# Designing an antibody Fv against a bacterial DUF4019 domain-containing protein

Target sequence: MPGCLSVTVAILLLGSLSPVDASQAKEAAAVKAALRWLKLVDDGNYGESWQSASAYFKSVIDNDRWQQIISGVRWPLGTVLNRTQSSTTYATELPGAPDGEYVVIQFDTSFENKRLGIETVTPMKDPDGVWRVSGYFIK

Starting Fv, with VH and VL each numbered sequentially: VH: QVQLVQSGAEVKKPGASVKVSCKGSGYTPLSGIVHWVRQAPGQRLEWIGEITLYNGGTKYNQKFKGRVTLTVDISASTAYMELSSLRSEDTAVYYCARIMLIMLPMIWGQGTLVTVSS VL: DVVMTQSPLSLPVTPGEPASISCRSSQSVDLGKNLNYLNWYLQKPGQSPQLLIYGADIRDSGVPDRFSGSGSGTDFTLKISRVEAEDVGVYYCMQARKTPYTFGQGTKVEIK

Computed backbone of the complex, before any changes:
Amino acid sequence: MPGCLSVTVAILLLGSLSPVDASQAKEAAAVKAALRWLKLVDDGNYGESWQSASAYFKSVIDNDRWQQIISGVRWPLGTVLNRTQSSTTYATELPGAPDGEYVVIQFDTSFENKRLGIETVTPMKDPDGVWRVSGYFIK
Amino acid sequence: QVQLVQSGAEVKKPGASVKVSCKGSGYTPLSGIVHWVRQAPGQRLEWIGEITLYNGGTKYNQKFKGRVTLTVDISASTAYMELSSLRSEDTAVYYCARIMLIMLPMIWGQGTLVTVSS
Amino acid sequence: DVVMTQSPLSLPVTPGEPASISCRSSQSVDLGKNLNYLNWYLQKPGQSPQLLIYGADIRDSGVPDRFSGSGSGTDFTLKISRVEAEDVGVYYCMQARKTPYTFGQGTKVEIK
């Protein structure tokens, strides 16, 4: 990456991103953040999942309480057998959250002890411009 | 579970203002989003607005355009709703309710009766 | 504004019998697939509303399993499999998809 001189490549006469392209870029960044975060949860690294969550998430729940909740949710389910992204939805308003930029991501997920789970992971764009998880629940 | 405790009943004249408080119980900080809802006698519940405690952001039902102000004092763990230019139709029980995270359930205060009469 | 319409508005029941309440919204209250911003509340006489169901079909902690919710899009149902005396009160649906958040008219459940 440090050897990339792509600044001069910007002289290519490609137009700005369309609204569709910009939305897809935001969703892709959010999905990447969600999957990285889910790996922490899948590996039982619950403290780190709190540390890497959004500022809003951290303002609502402390690390110790989060670890109690998430272990209680995930322990009975066993390991993840399969996870398939089923939808993404960009939103600027969500109940239970401040206005901002969110991507609501749903996965069809099989666990050892729950064959038909639906995970909802909701990254938000933090004040520093980085996408971080702000919500997680399983039906 | 955290409880929300609201200030006591108020009697006001038309044209006055009322400020209702909503405090998180004990030392538990008030967090998340606080909603305000009212119920006039024999009427359905009506959403007034919300305040996000993280950044102070507010949203208001346009029905109350310019007459409602939501605020919070984080150090006191207390949210406030002020309704100005009161009318007799503002007579209602006013509730605060808290949402903690996306899709998590609301917790309601006990309600504050506000009576507006001349 | 999203208009919420409940049916019936009055529901006299015999204890032990089932009850069903319909809620219809004037536009979809879903966000994508499987996220239904539809809540059900019970307001017992003289009390604050209490949450029964959120997300259309998820029971709040401590709510008996005789309460169940279903539906999506614009059509939702609350069912009580066997009504008990403590279930009397006014039931409200509420949408939380778009501001202003709006409630149904209420369904008064009472013992006949």
């Amino acid at each position: 990456m440090p050897g990339c001189l792509s600044v001069t490549v910007a002289i290519l006469l490609l137009g700005s991103l369309s609204p569709v392209d910009a939305s897809q870029a935001k969703e892709a960044a959010a999905v990447k953040a969600a999957l990285r975060w889910l790996k922490l949860v899948d590996d039982g690294n619950y403290g780190e999942s709190w540390q890497s969550a959004s500022a809003y998430f951290k303002s609502v729940i402390d690390n110790d309480r989060w670890q109690q909740i998430i272990s209680g949710v995930r322990w009975p389910l066993g390991t993840v057998l399969n996870r398939t992204q089923s939808s993404t939805t960009y939103a600027t308003e969500l109940p239970g959250a401040p206005d901002g930029e969110y991507v609501v991501i749903q996965f069809d997920t099989s666990f050892e002890n729950k064959r038909l789970g639906i995970e909802t992971v909701t990254p938000m764009k933090d004040p520093d411009g980085v996408w971080r998880v702000s919500g997680y629940f399983i039906k | 579970q955290v409880q929300l405790v609201q200030s006591g009943a108020e009697v006001k004249k038309p044209g006055a203002s009322v400020k209702v408080s909503c405090k998180g119980s004990g030392y538990t900080p008030l967090s998340g989003i606080v909603h305000w809802v009212r119920q006039a006698p024999g009427q359905r519940l009506e959403w007034i607005g919300e305040i996000t405690l993280y950044n102070g952001g507010t949203k208001y039902n346009q029905k109350f355009k310019g007459r409602v102000t939501l605020t919070v004092d984080i150090s006191a763990s207390t949210a406030y709703m002020e309704l100005s230019s009161l009318r007799s139709e503002d007579t209602a029980v006013y509730y605060c309710a808290r949402i903690m995270l996306i899709m998590l359930p609301m917790i309601w205060g006990q309600g504050t009766l506000v009576t507006v009469s001349s | 504004d999203v208009v919420m319409t409940q049916s019936p508005l009055s529901l006299p029941v015999t204890p032990g019998e089932p009850a069903s309440i319909s809620c219809r919204s004037s536009q979809s209250v879903d966000l994508g697939k499987n996220l239904n911003y539809l809540n059900w509340y019970l307001q017992k006489p003289g009390q604050s509303p209490q949450l029964l169901i959120y997300g259309a079909d998820i029971r709040d902690s401590g709510v008996p399993d005789r309460f169940s919710g279903s539906g999506s899009g614009t059509d939702f149902t609350l069912k009580i499999s066997r009504v008990e005396a403590e279930d009397v009160g006014v039931y409200y649906c509420m949408q939380a998809r778009k501001t202003p958040y709006t409630f149904g008219q209420g369904t008064k459940v009472e013992i006949k």

All structures and binding changes here are computed predictions, not measurements.

## 1. VH Met103→Leu and VL Leu31→Ala

Per the model, binding after VH Met103→Leu and VL Leu31→Ala falls far below that of the starting design. Originally, VH Met103 rests against target Phe137 and VL Leu31 against target Thr89. The variant cannot be placed reliably, so its contacts are unknown. Branching one side chain and shortening the other may spoil the fit, but neither substitution can be blamed alone.

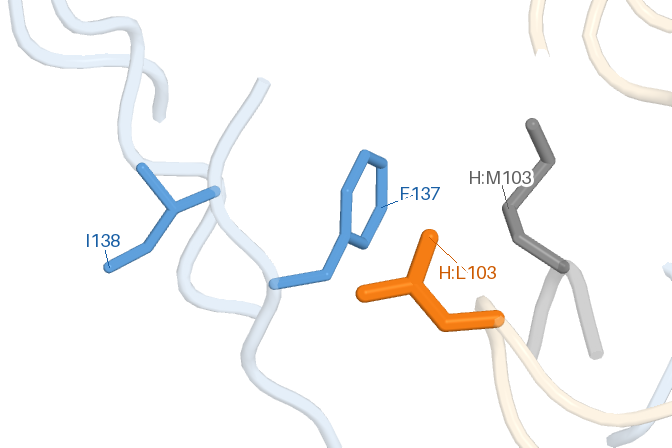
VH Met103→Leu overlaid on the earlier pose, with the old side chain gray, the new one orange, and target Phe137 and Ile138 blue. In every panel, a dashed line is a polar contact in that particular model; the text goes by what most predictions agree on, which may be fewer bonds.

## 2. VH Ile33→Tyr, VL Leu31→Ser and VL Ala96→His

Together, these substitutions sharply lower predicted affinity. In the starting design, VH Ile33 and VL Ala96 meet the target loop spanning Pro95 to Ala97, while VL Leu31 meets target Thr89. Again, no trustworthy complex emerges. Bulky rings may crowd the loop, although losing the leucine could also matter.

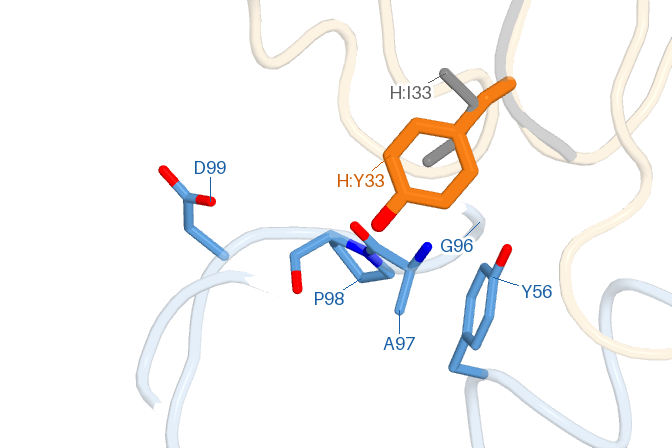
VH Ile33→Tyr overlaid on the earlier pose, beside target Tyr56 and Gly96 to Asp99.

## 3. VH Ile33→Val, VH Thr52→Pro and VL Asp57→Glu

The modelled outcome for engagement of the target is a loss, so the starting design stays. Each new residue keeps its predecessor's partners: VH Val33 lies against target Gly96 and Ala97, VH Pro52 against target Pro98, and VL Glu57 forms the salt bridge to target Lys139. VH Ser31 even gains contact with target Val60. These contacts do not explain the decline.

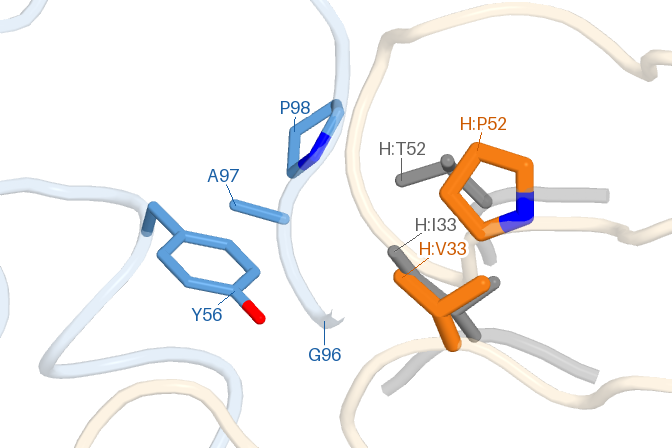
VH Ile33→Val and Thr52→Pro with target Tyr56, Gly96, Ala97 and Pro98.

## 4. VH Ile33→Thr, VL Gly32→Ala and VL Asn34→His

The predicted effect of this set is that binding gets stronger, and all three substitutions carry forward. In CDR-L1, VL Asn34 only grazes target Gln106, Ile118 and Lys139. Histidine settles against Ile118 and makes backbone hydrogen bonds with Gln106 and Lys139. VL Ala32, like the glycine before it, makes only light contact.

VH Thr33 keeps target Gly96 but gives up Ala97, and some packing by CDR-H3 and VL Leu35 disappears. A firmer hold on the target's strands plausibly outweighs those losses, though no substitution is isolated here.

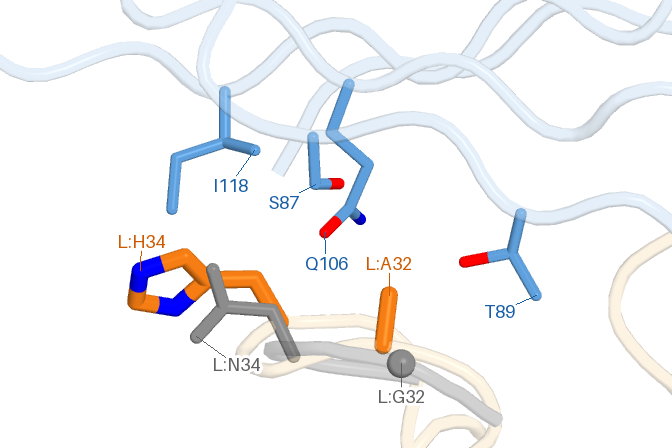
VL Asn34→His and Gly32→Ala with target Ser87, Thr89, Gln106 and Ile118.

## 5. VH Leu101→Gly and VL Ala96→Thr

Relative to the best design so far, computed binding moves upward, and both substitutions are kept. VH Leu101, in CDR-H3, by now leans on target Ser134 and Gly135, whereas glycine merely skims target Pro95 and Gly96. VL position 96 brushes target Pro95 before and after.

The gains appear next door: VH Ile102 reaches target Leu94 and VH Met103 reaches target Thr120, although VL His34 loses its bond to target Lys139. Glycine's flexibility may help its neighbours settle, but the threonine could also contribute.

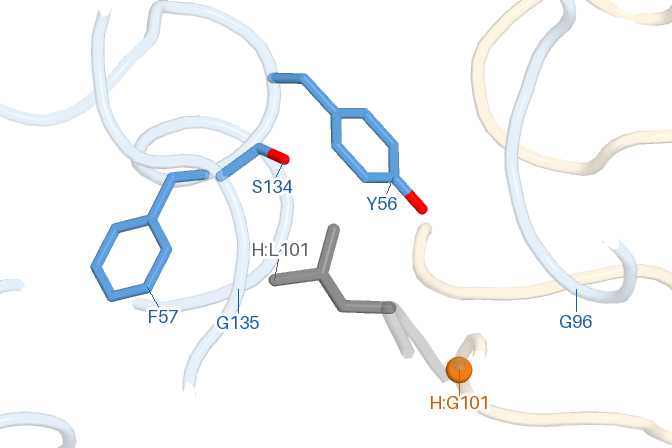
VH Leu101→Gly with target Tyr56, Phe57, Gly96, Ser134 and Gly135.

## 6. VH Gly32→Thr and VL Arg97→Met

This pair greatly lowers the binder's expected affinity and is dropped. VH Gly32, in CDR-H1, makes a backbone hydrogen bond with target Tyr56, while threonine finds no lasting partner. Neither residue at VL position 97 consistently touches the target.

The binder shifts, separating VH Thr33, Ile99 and Met103 from target Gly96, Pro95 and Thr120, respectively, though some contacts form elsewhere. Threonine may not fit where glycine does, but this variant cannot separate the two substitutions.

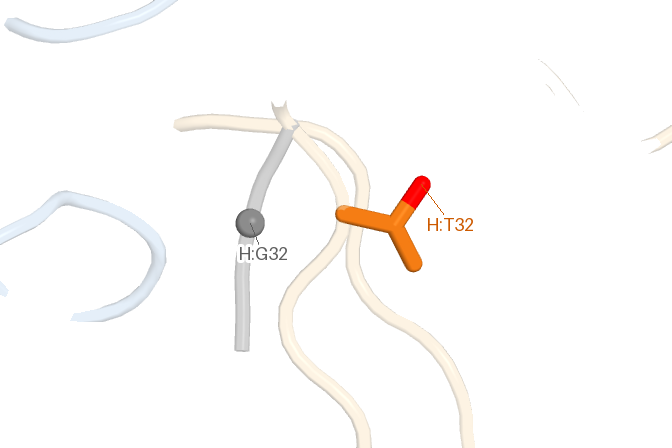
VH Gly32→Thr, with the old binder superimposed on the new pose.

## 7. VH Thr52→Ser, Ile102→Phe and Met103→Ile

For target engagement, the predicted result is a loss, and none of these is kept. Serine, lacking threonine's methyl group, loosens the CDR-H2 contact with target Pro98. VH Ile103 retains target Phe137 but not Thr120. VH Phe102 keeps isoleucine's partners, target Leu94, Ala97 and Thr122, and adds Tyr102, Ser134 and Gly135. The losses may outweigh that broader coverage, or the rigid ring may carry its own cost.

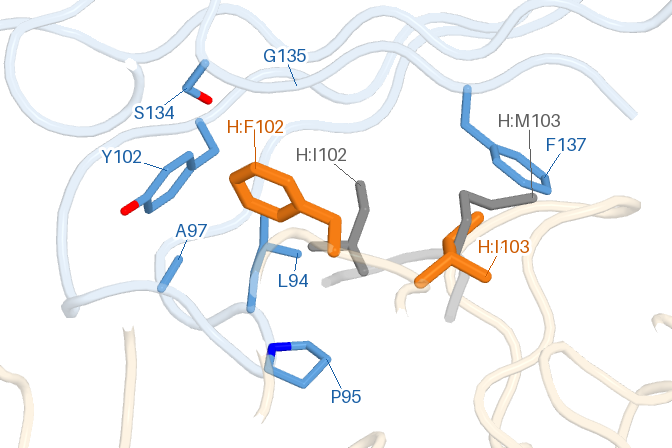
VH Ile102→Phe and Met103→Ile with target residues including Leu94, Tyr102, Ser134 and Phe137.

## 8. VH Asn55→Gly and VL Gly55→Glu

Binding is expected to get weaker with this pair, so the best design so far stands. In CDR-L2, glutamate turns a faint contact with target Lys139 into a salt bridge and a backbone hydrogen bond, and also lies against target Phe137.

However, VH position 55 loses its light touch on target Pro98, VH Met103 leaves target Thr120, and VL Leu31 loses its backbone hydrogen bond with target Thr89. An attractive charge pair apparently does not offset the other changes.

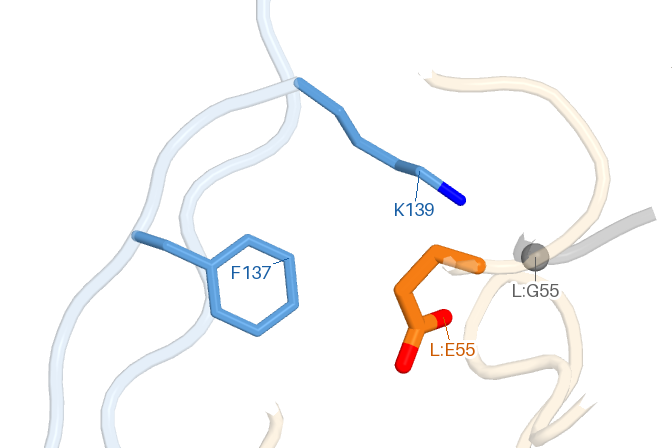
VL Gly55→Glu with target Phe137 and Lys139.

## 9. VH Thr52→Asn

Per the model, binding after VH Thr52→Asn moves neither up nor down appreciably, so threonine stays. Asparagine preserves the contact with target Pro98 and adds a hydrogen bond to the backbone of target Ala97. That bond may only repay the cost of stripping water from the amide.

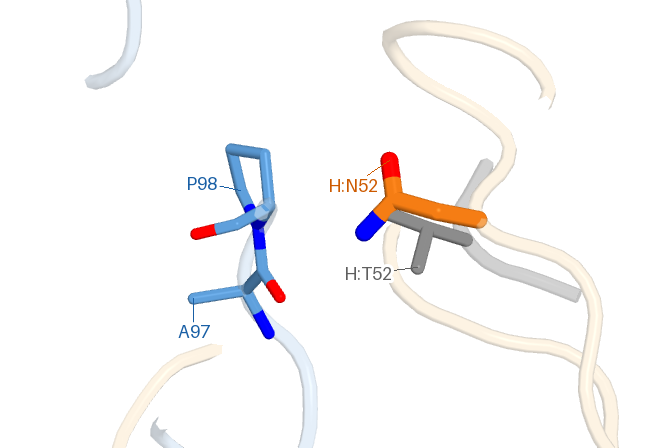
VH Thr52→Asn with target Ala97 and Pro98.

## 10. VH Ile102→Met

VH Ile102→Met raises predicted affinity and carries forward. Both side chains touch target Ala97 and Thr122, but methionine trades Leu94, in the target's loop, for Tyr102 and Ser134 on its strands. As the only substitution, it earns the credit. Its longer, unbranched side chain probably follows this surface better while remaining nonpolar.

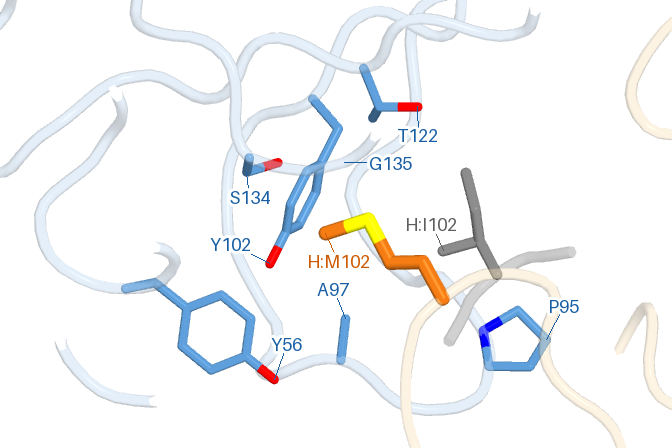
VH Ile102→Met with target residues including Ala97, Tyr102, Thr122 and Ser134.

## 11. VH Thr52→Asn alongside VH Met102

With methionine in place, the computed outcome of VH Thr52→Asn is essentially no change in engagement. Asparagine again holds target Pro98, as threonine does, and bonds to the backbone of target Ala97. The extra bond brings no evident benefit in either background, and threonine remains.

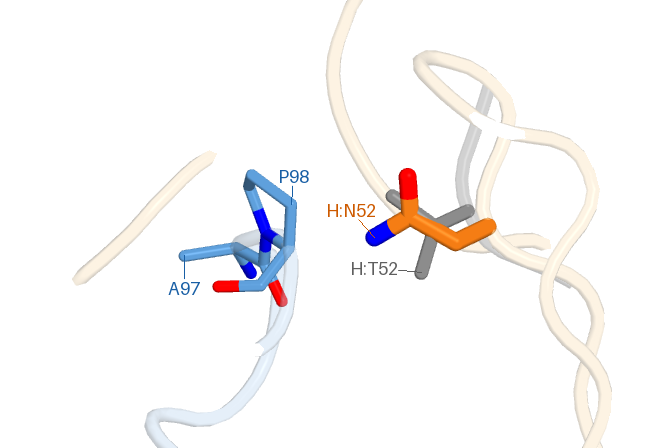
VH Thr52→Asn beside target Ala97 and Pro98.

## 12. VL His34→Thr

VL His34→Thr is predicted to leave binding about as strong as before, and histidine is retained. Threonine still sits against target Ile118, and its own hydrogen bond to target Gln106 replaces the backbone one. This suggests that the ring is dispensable when a smaller polar residue serves the same partners.

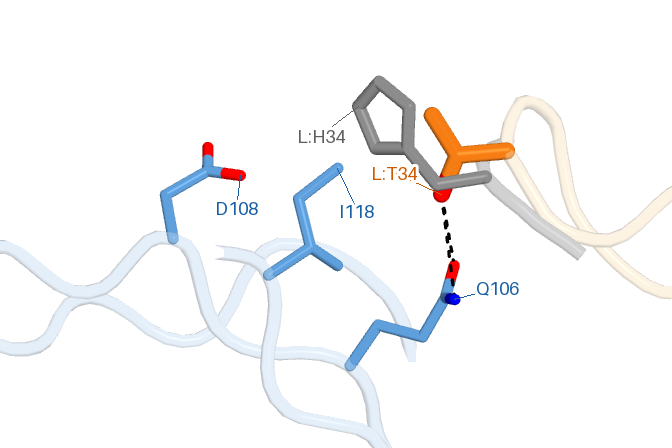
VL His34→Thr with target Gln106, Asp108 and Ile118.

## 13. VH Gly32→Tyr

Modelled binding after VH Gly32→Tyr drops steeply from the best design so far, so glycine stays. Glycine lightly contacts target Tyr56 and Gly96, but tyrosine holds on to neither. CDR-H3 suffers too: VH Ile99, Met102 and Met103 lose target Pro95, Ser134 and Thr120, respectively. Taken with variant 6, this single substitution suggests that a side chain here disturbs the seating of the neighbouring loop.

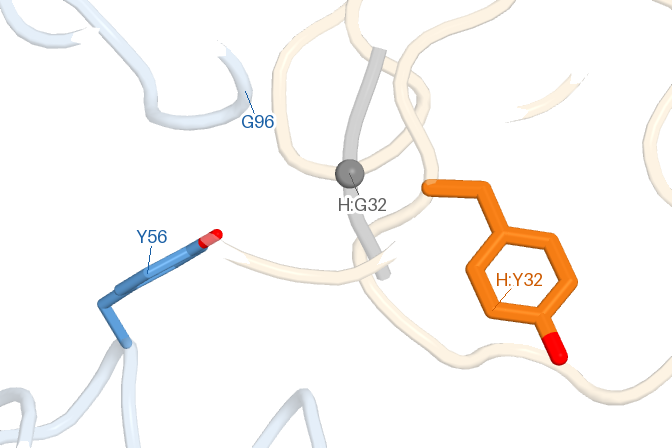
VH Gly32→Tyr with target Tyr56 and Gly96.

## 14. VH Tyr54→Phe, VH Ile99→Glu and VL Ile58→Thr

This combination lowers expected affinity and is not adopted. VH Phe54 keeps target Tyr56, Ser59 and Pro98 and adds Ala55. VH Glu99 keeps target Pro95 and Gly96 and bonds to the latter's backbone. VL Thr58, however, loses isoleucine's contact with target Phe137 and scarcely reaches Lys139, while VH Met102 parts from target Ala97 and Tyr102. Lost packing or a partly buried charge could outweigh the new hydrogen bonds.

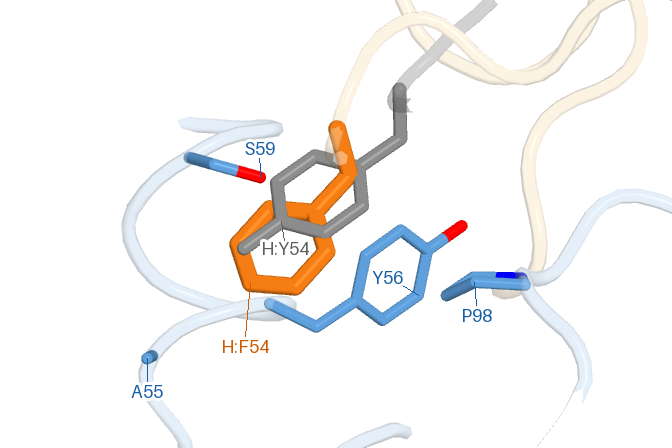
VH Tyr54→Phe with target Ala55, Tyr56, Ser59 and Pro98.

## The resulting design and what the target wants

The overall best is variant 10, predicted to bind far better than the start, with a confidently modelled interface. It carries VH Ile33→Thr, Leu101→Gly and Ile102→Met, plus VL Gly32→Ala, Asn34→His and Ala96→Thr.

Final sequences: VH: QVQLVQSGAEVKKPGASVKVSCKGSGYTPLSGTVHWVRQAPGQRLEWIGEITLYNGGTKYNQKFKGRVTLTVDISASTAYMELSSLRSEDTAVYYCARIMGMMLPMIWGQGTLVTVSS VL: DVVMTQSPLSLPVTPGEPASISCRSSQSVDLAKHLNYLNWYLQKPGQSPQLLIYGADIRDSGVPDRFSGSGSGTDFTLKISRVEAEDVGVYYCMQTRKTPYTFGQGTKVEIK

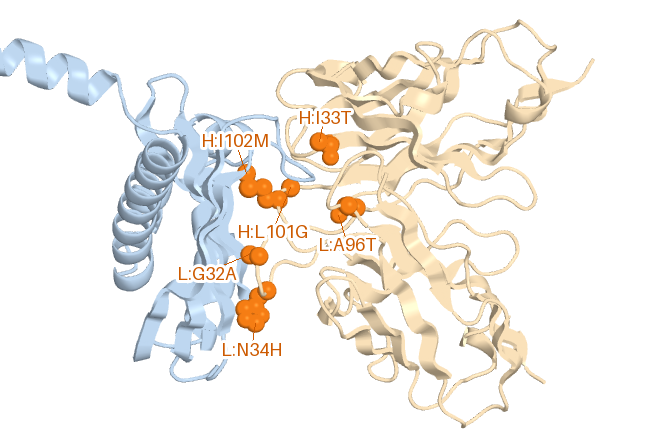
The final complex, with the target pale blue, the binder pale orange and the substituted side chains as orange spheres.

Against the target's strands, the predictions favor nonpolar side chains with reach. VH Met102, on target Tyr102, Thr122 and Ser134, has the clearest support. VH Met103 and VL Ile58 cover target Phe137, and VL Leu31 covers target Thr89, Ala91 and Val104, though these three are altered only in combinations.

Around the target's Pro95 to Pro98 loop, the favored design places VH Thr33, Thr52, Tyr54 and Ile99 and VL Tyr37, with a flexible glycine at VH position 101. Complementary charges complete the interface: VH Lys59 pairs with target Glu93 and Asp99, and VL Asp57 with target Lys139. VH position 52 accepts threonine or asparagine, and VL position 34 accepts histidine or threonine against target Gln106 and Ile118.

The predictions argue most clearly against replacing VH Gly32. More tentatively, they disfavor shortening VL Leu31, putting a branched residue in place of VH Met103, or giving up packing for extra hydrogen bonds and salt bridges.